Side-chain replacements in an antibody against a cyanobacterial carrier domain

The starting design was an antibody Fv that sat across a short helix of a carrier domain-containing protein from Cyanobacteriota. All structures and binding outcomes here were computed, not measured.

Target: MTSNEVEVKLIEVLQGIQSDSGYDGSGIVGTTCPLSNLEGFDSMLWPVAISMLADALDVNIPNDKNIFLSEDGKRPLNISESAAVVCEMVSRKENQG

Starting design: VH: QVQLVQSGAEVKKPGASVKVSCKASGYIFLKAIINWVRQAPGQGLEWMGEIYPLIGITYYDEKFQGRVTMTRDTSISTAYMELSRLRSDDTAVYYCARLDIFAPPPKMYWGQGTTVTVSS VL: DIQMTQSPSFLSASVGDRVTITCRASQSFIILLAWYQQKPEKAPKRLIYKYSNLDSGVPSRFSGSGSGTEFTLTISSLQPEDFATYYCQQRDGFTSTFGQGTKLEIK

The predicted pose of the binder on its target:
Amino acid sequence: MTSNEVEVKLIEVLQGIQSDSGYDGSGIVGTTCPLSNLEGFDSMLWPVAISMLADALDVNIPNDKNIFLSEDGKRPLNISESAAVVCEMVSRKENQG
Amino acid sequence: QVQLVQSGAEVKKPGASVKVSCKASGYIFLKAIINWVRQAPGQGLEWMGEIYPLIGITYYDEKFQGRVTMTRDTSISTAYMELSRLRSDDTAVYYCARLDIFAPPPKMYWGQGTTVTVSS
Amino acid sequence: DIQMTQSPSFLSASVGDRVTITCRASQSFIILLAWYQQKPEKAPKRLIYKYSNLDSGVPSRFSGSGSGTEFTLTISSLQPEDFATYYCQQRDGFTSTFGQGTKLEIK
């Protein structure tokens, strides 16, 4: 699974969250920062977003990392960056014996 | 109208456990976050943890990790907080608070509080 | 853990005064900062969410500001019903912390 495939699904998830929150999700692109730029994406929604993405990709994604923040927790990530984090997490799981 | 109704006051001995319930009225129980906050007599607010009823995911403050369990029963729109191995400094009012994170703008509701007294 | 320090711990003021309460974080964060009011024997009430957004039904005399590690709650003209304890709250991704509180008393 490629980072681009994850990005497409993540955009779809975030569009769904925006719609459920009463906001327009049609302008969401890979350079969008969900924590900064999405009115319907409250900072508390990140575990819901991860769960929905995991279902869409049919994989397990740990809930112990906020994929919308940098590793040090001080910089919000854009969607392309978040997708790359997820892609790496999923790839490591697939590298089992 | 969203309302949170908590279970009644409890008196416990040290070493026991307590389980506080928080029943939400309204159809959107699953589209919220339930927070648990306690307040010891004369003290400030202390965040204990939260549960996402939709997905069953919980996050706990480190102080309570290993002693607290937060659960929900979606069929009756009820969240639970269980605190084990109680000690006297666990005497407090325990609040549940609902954050409706899908509402524009996000709305917050509080239960009436549950007094838990831990004494020998 | 991010520690939230409120100042002052106690504040005595008169009706009509402008009141400012400050929260300082031990390190910066970008997830959430909220302000709460609590009256004796009542559950807290959220006043401000996401730094400066006024919660529904909260009078416009309340405002929030600040960034980085320093945040303020301001009451532009104190009213009798505003005598209460005020708390800030932060969230750092997974967990949350309240400040220790500021008790606002009538002079």

Numbering runs sequentially along each chain. Heavy Ile33, Tyr52, Leu99 and Ile101 surrounded target Met44, while heavy CDR-H2 covered target Pro47 and Val48 and reached Asn63. Heavy Phe102 lay against target Asp20 and Leu45. Light CDR-L1 met target Ser43, Leu69 and Pro76, and light CDR-L3 met target Trp46, Asp64 and Lys65. Each mutant was made from, and compared with, the best design so far, called the parent sequence.

1. Think of heavy Y52W, I101T and P106K as a large downgrade to predicted binding. Heavy Tyr52 had hydrogen-bonded to the target Met44 backbone, heavy Ile101 had touched target Met44 and Leu45, and heavy Pro106 had grazed target Asp42. The mutant could not be placed reliably, so disruption around Met44 was only a possible explanation. The parent sequence was kept.

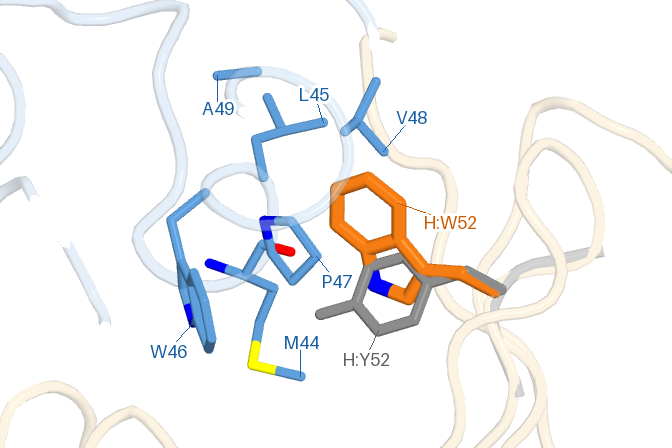
Heavy Y52W, laid onto the earlier pose near target Met44, Pro47 and Val48, with the old side chain gray, the new one orange and target residues blue. Only one of the repeated predictions is pictured each time, with dashes for its possible hydrogen bonds; the discussion ignores those that don't recur across predictions.

2. When introduced into this binder, heavy P105H and light I30Y improved predicted binding. In CDR-L1, light Tyr30 kept the isoleucine's contacts with target Leu69 and Pro76, though not Arg75. Light Phe29 reached target Gly73 and Lys74, and light Lys50 formed a salt bridge with target Asp42. Heavy position 105 made no lasting contact either way, so the tyrosine may have reseated its loop, but neither replacement was tested alone. Both were carried forward.

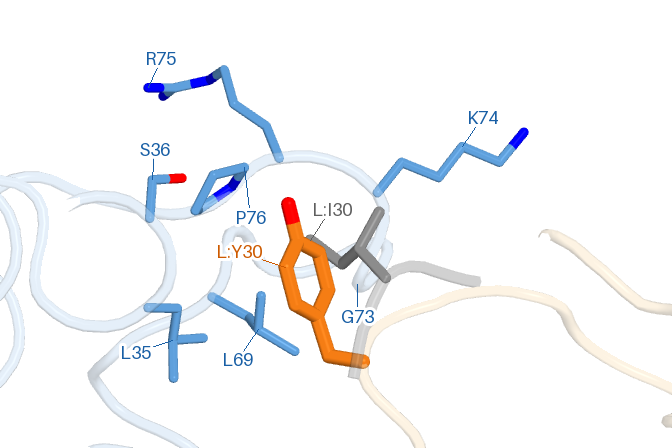
Light I30Y beside target Leu69, Gly73 and Pro76.

3. The computed effect of light L32E and Y51A on binding was about neutral. Light Leu32 had rested on target Asp42; the glutamate added hydrogen bonds to the side chain and backbone of target Ser43. Its negative charge sat near Asp42, however, perhaps offsetting that gain. Light position 51, in CDR-L2, stayed out of the interface. Neither replacement was adopted here.

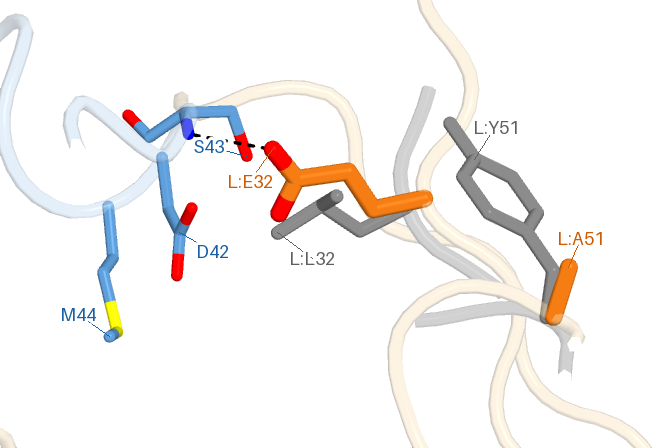
Light L32E and Y51A, with target Asp42, Ser43 and Met44.

4. The verdict on heavy F102P and light F94I was reduced predicted binding. In heavy CDR-H3, proline gave up target Ile17 and Leu45, touching only Asp20 and Ser21. Light Ile94 touched target Trp46 instead of Asp64, Lys65 and Asn66. The smaller side chains probably covered less surface than the aromatic rings had, and both were dropped.

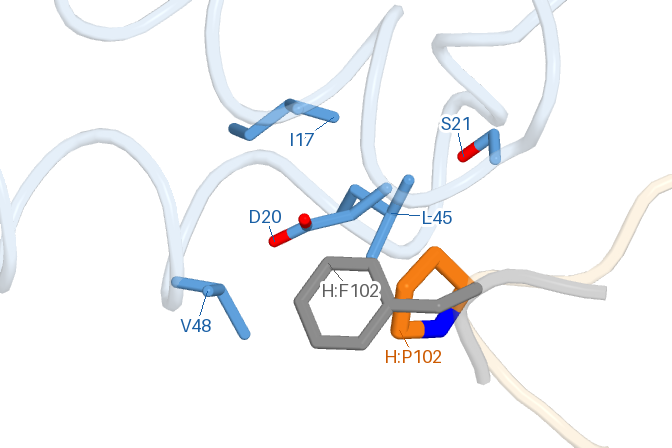
Heavy F102P near target Ile17, Asp20, Ser21 and Leu45.

5. With heavy Y59G and light D92G and G93V, modelled affinity was lower than that of the parent sequence. Heavy Gly59 lost the tyrosine's contact with target Pro47 and its hydrogen bond to the Asn63 backbone. Light Gly92 remained peripheral, while light Val93 pressed against target Met44, Trp46 and Pro47. That added packing apparently could not make up for the losses.

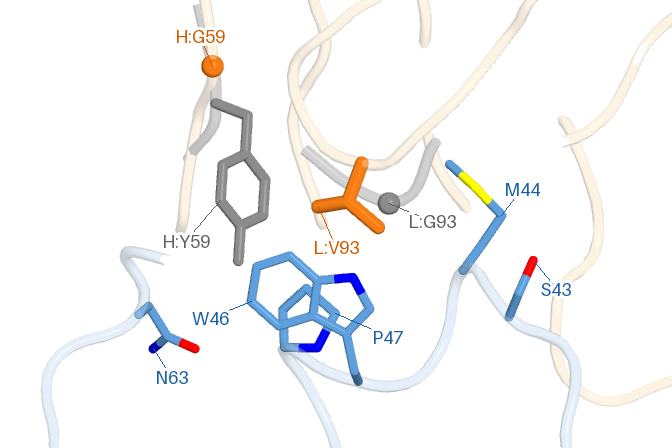
Light G93V and heavy Y59G, with target Trp46, Pro47 and Asn63.

6. Heavy D100M and F102L with light D92Q amounted to a steep downgrade in predicted binding. Heavy Leu102 kept the phenylalanine's partners, heavy Met100 lost a faint touch on target Met44, and light Gln92 gained target Leu69 and Gly73. These local changes explained little. Losses elsewhere may have mattered, including the light Lys50 salt bridge and the hydrogen bond from the light Arg91 backbone to target Ser43.

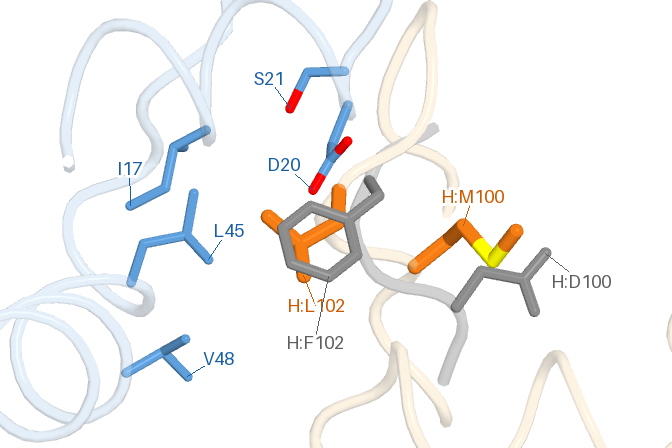
Heavy F102L and D100M, with target Ile17, Asp20 and Leu45.

7. Introducing light F29D, R91Y and G93N impaired computed binding. Light Asp29 exchanged packing on target Gly73 and Lys74 for a salt bridge to Lys74, and light Asn93 hydrogen-bonded to target Trp46 and Asn66. Light Tyr91 met target Met44 but lost the bond to Ser43. The new polar contacts may not have repaid the cost of shedding water.

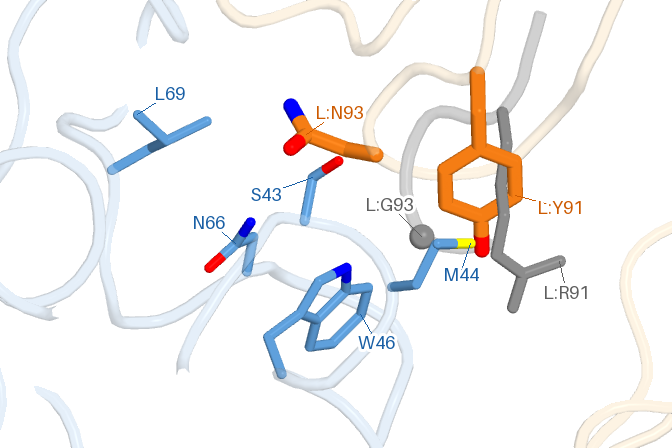
Light G93N and R91Y near target Ser43, Met44, Trp46 and Asn66.

8. The predicted effect of light L32F and R91K on binding was negative. Light Phe32 spread beyond target Asp42 to Leu35 and Ser43, while light Lys91 traded the Ser43 hydrogen bond for contact with target Met44. Light Phe29 left target Gly73 and Lys74, and the light Lys50 salt bridge broke, suggesting that the light-chain loops had shifted.

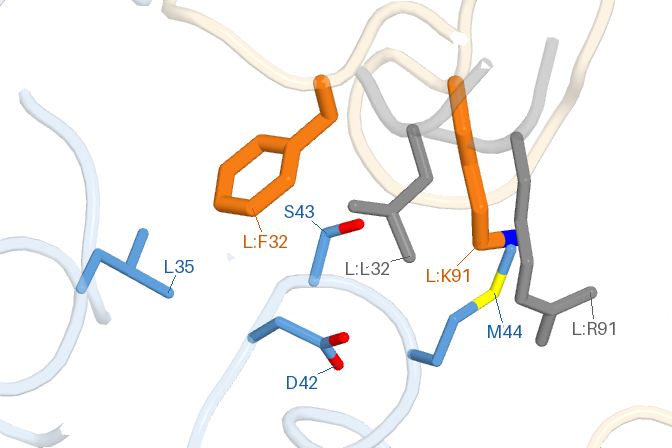
Light L32F and R91K beside target Leu35, Asp42, Ser43 and Met44.

9. For heavy Y52T, Y59I and F102E, the computed verdict was greatly reduced binding. The original rings had covered target Met44, Leu45, Pro47 and Val48. No trustworthy pose emerged, so the new contacts were unknown. Lost aromatic surface and a negative charge near target Asp20 were plausible causes.

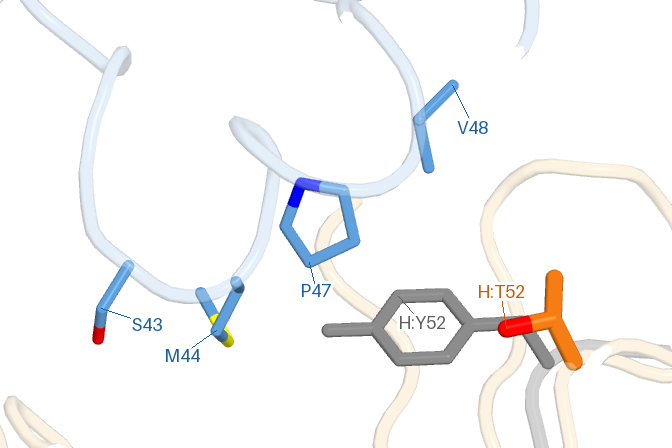
Heavy Y52T, laid onto the earlier pose near target Met44, Pro47 and Val48.

10. The mutant with heavy Y59N and light G93P had far lower expected affinity than the parent sequence. Heavy Asn59 no longer held target Pro47 or Asn63, presumably being too short. Light Pro93 settled on target Ser43 and made a backbone hydrogen bond to Trp46, but light Arg91 lost its bond to Ser43.

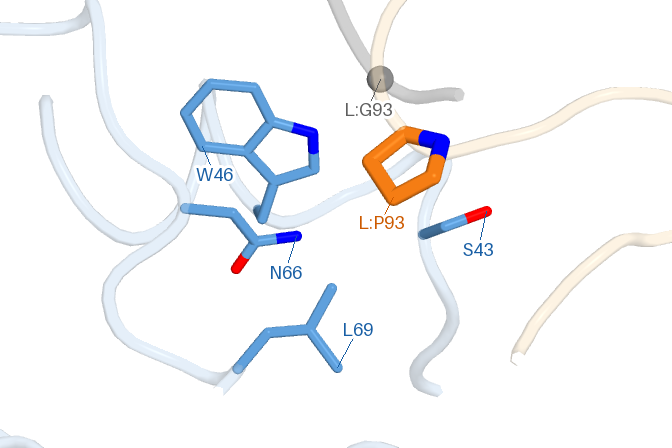
Light G93P beside target Ser43 and Trp46.

11. Think of heavy I57T and F102S with light G93L as a major downgrade to modelled binding. Heavy Thr57 turned packing on target Asn63 into a hydrogen bond, and light Leu93 engaged target Ser43, Trp46 and Leu69. Heavy Ser102, however, retained only target Asp20. Uncovering the hydrophobic Ile17 and Leu45 beside it may have outweighed the gains.

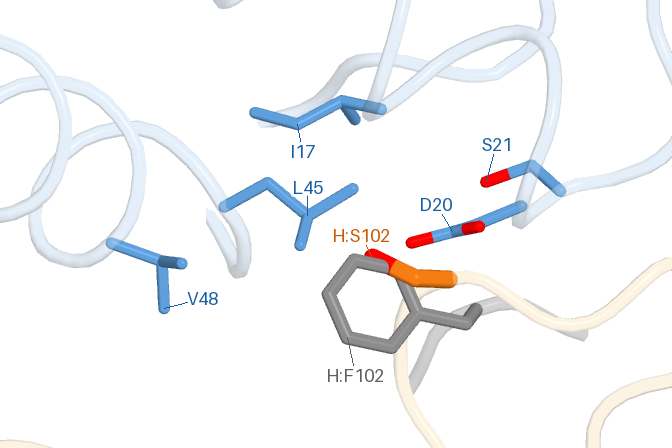
Heavy F102S near target Ile17, Asp20 and Leu45.

12. Once introduced, heavy Y52F and Y59T with light Y30F severely impaired predicted binding. Lacking a hydroxyl, heavy Phe52 lost the bond to target Met44 and lay on target Val48 and Met52. Heavy Thr59 only brushed target Asn63, and light Phe30 swapped target Pro76 for Leu35. The CDR-H2 tyrosines probably helped position the antibody through their hydrogen bonds.

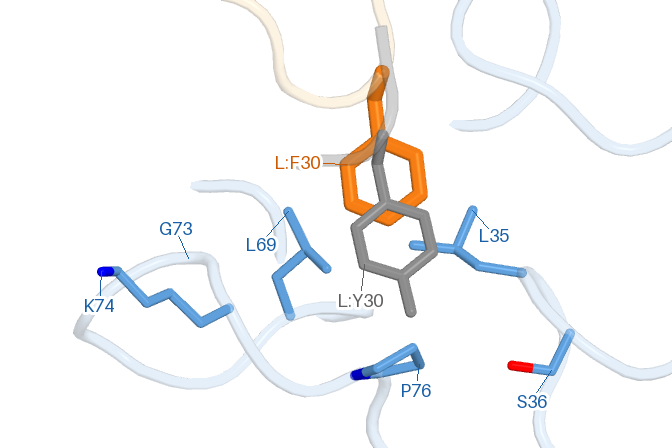
Light Y30F among target Leu35, Leu69 and Pro76.

13. The modelled effect of heavy A103R with light L32E and D92G on binding was positive. Light Glu32 again hydrogen-bonded to target Ser43 despite nearby Asp42, whereas heavy Arg103 and light Gly92 made only glancing contacts. Backbone hydrogen bonds appeared from heavy Pro104 to target Tyr23 and from light Tyr30 to target Gly73, although the light Lys50 salt bridge disappeared. Since L32E had featured in a neutral mutant and D92G in a poorer one, the gain may have depended on context. This mutant became the parent sequence.

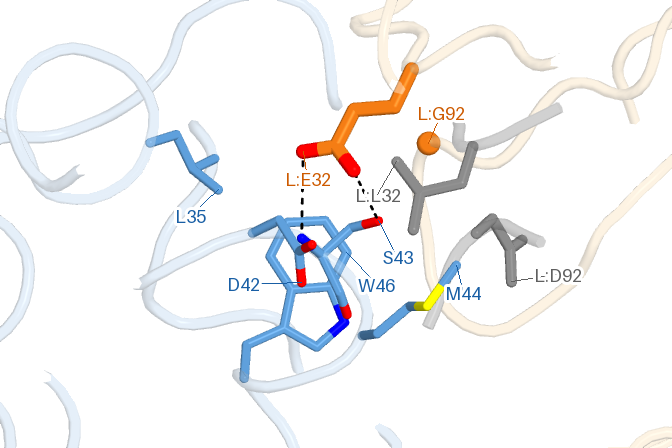
Light L32E and D92G, with target Asp42, Ser43 and Trp46.

14. The verdict on heavy R103Y and light R91L was weaker predicted binding. Heavy position 103 skimmed target Ser21 with either side chain. Light Leu91 kept target Met44 but lost the arginine's packing and hydrogen bond at Ser43, the likelier cause, since a leucine side chain cannot donate such a bond. Both arginines stayed.

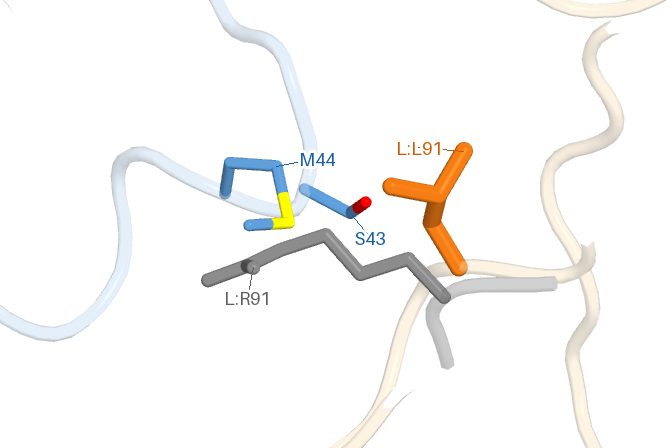
Light R91L beside target Ser43 and Met44.

15. With heavy Y52W and light G93F, computed affinity fell far below that of the parent sequence. Heavy Trp52 covered the same residues as tyrosine but made no hydrogen bond to target Met44. Light Phe93 reached target Trp46, Asn66 and Leu69, while heavy Pro104 lost its bond to target Tyr23. The extra bulk may have displaced the antibody.

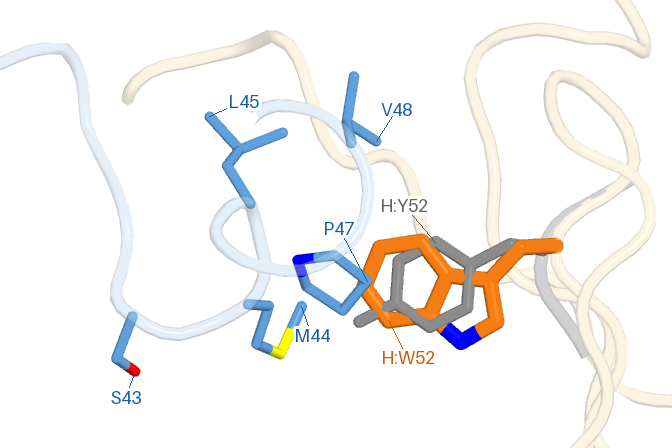
Heavy Y52W near target Met44, Pro47 and Val48.

16. Heavy L54M with light E32N was a downgrade to predicted binding. Heavy position 54 stayed at the fringe of target Val48. The shorter light Asn32 lost the glutamate's hydrogen bonds to target Ser43, and light Arg91 also let go of that serine. Reaching Ser43 seemed to matter more than relieving repulsion from target Asp42.

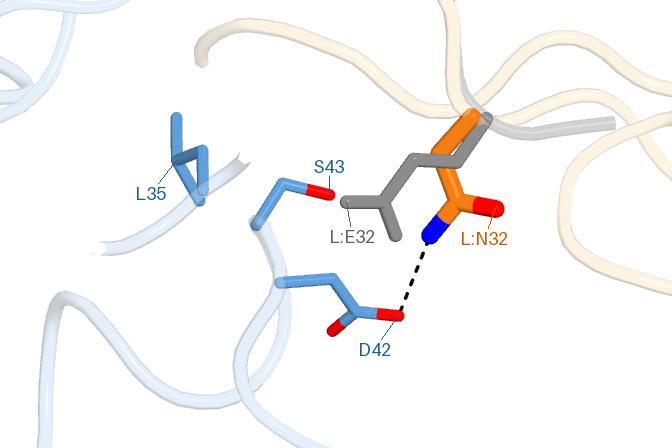
Light E32N beside target Asp42 and Ser43.

17. When introduced together, heavy L99V and light Y30W and E32A sharply impaired computed binding. Heavy Val99 still touched target Met44. Light Trp30 added target Arg75 but lost the backbone bond to Gly73, and light Ala32 gave up the hydrogen bonds to target Ser43. Extra packing apparently could not replace those polar links, and the parent sequence stood.

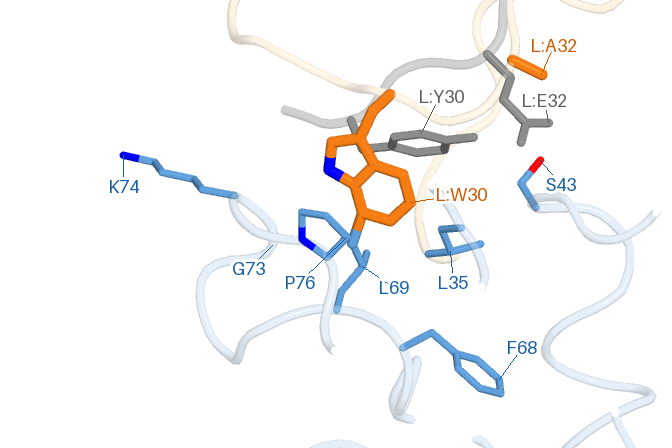
Light Y30W and E32A near target Ser43, Leu69 and Gly73, with the old binder laid onto the new pose.

The best design was mutant 13, predicted to bind far better than the start, with a confidently modelled interface. It carried heavy A103R and P105H and light I30Y, L32E and D92G.

Final design: VH: QVQLVQSGAEVKKPGASVKVSCKASGYIFLKAIINWVRQAPGQGLEWMGEIYPLIGITYYDEKFQGRVTMTRDTSISTAYMELSRLRSDDTAVYYCARLDIFRPHPKMYWGQGTTVTVSS VL: DIQMTQSPSFLSASVGDRVTITCRASQSFYIELAWYQQKPEKAPKRLIYKYSNLDSGVPSRFSGSGSGTEFTLTISSLQPEDFATYYCQQRGGFTSTFGQGTKLEIK

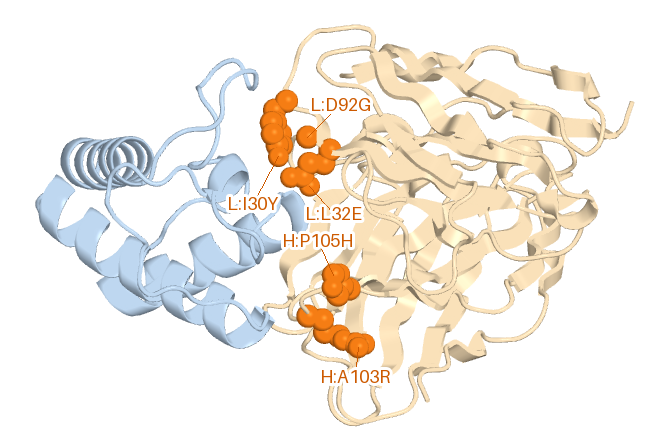
The final complex, with the target pale blue, the binder pale orange and side chains that differ from the start as orange spheres.

The predictions favored hydrophobic cover for target Met44 through Val48, supplied by heavy Ile33, Ile55, Leu99 and Ile101, with phenylalanine at heavy 102 over target Ile17 and Leu45 and at light 94 beside target Trp46. They favored tyrosines at heavy 52 and 59, which combined packing with hydrogen bonds to the target backbone. On the light chain, they preferred Tyr30 against target Leu69 and Pro76, and the long polar Glu32 and Arg91 at target Ser43.

Predicted binding fell in every mutant that replaced heavy Tyr52, Tyr59 or Phe102, replaced light Arg91, or enlarged light Gly93. Because replacements always came in groups, these preferences remained inferences, but they argued against trading the aromatic anchors or the Ser43 hydrogen bonds for extra contacts elsewhere.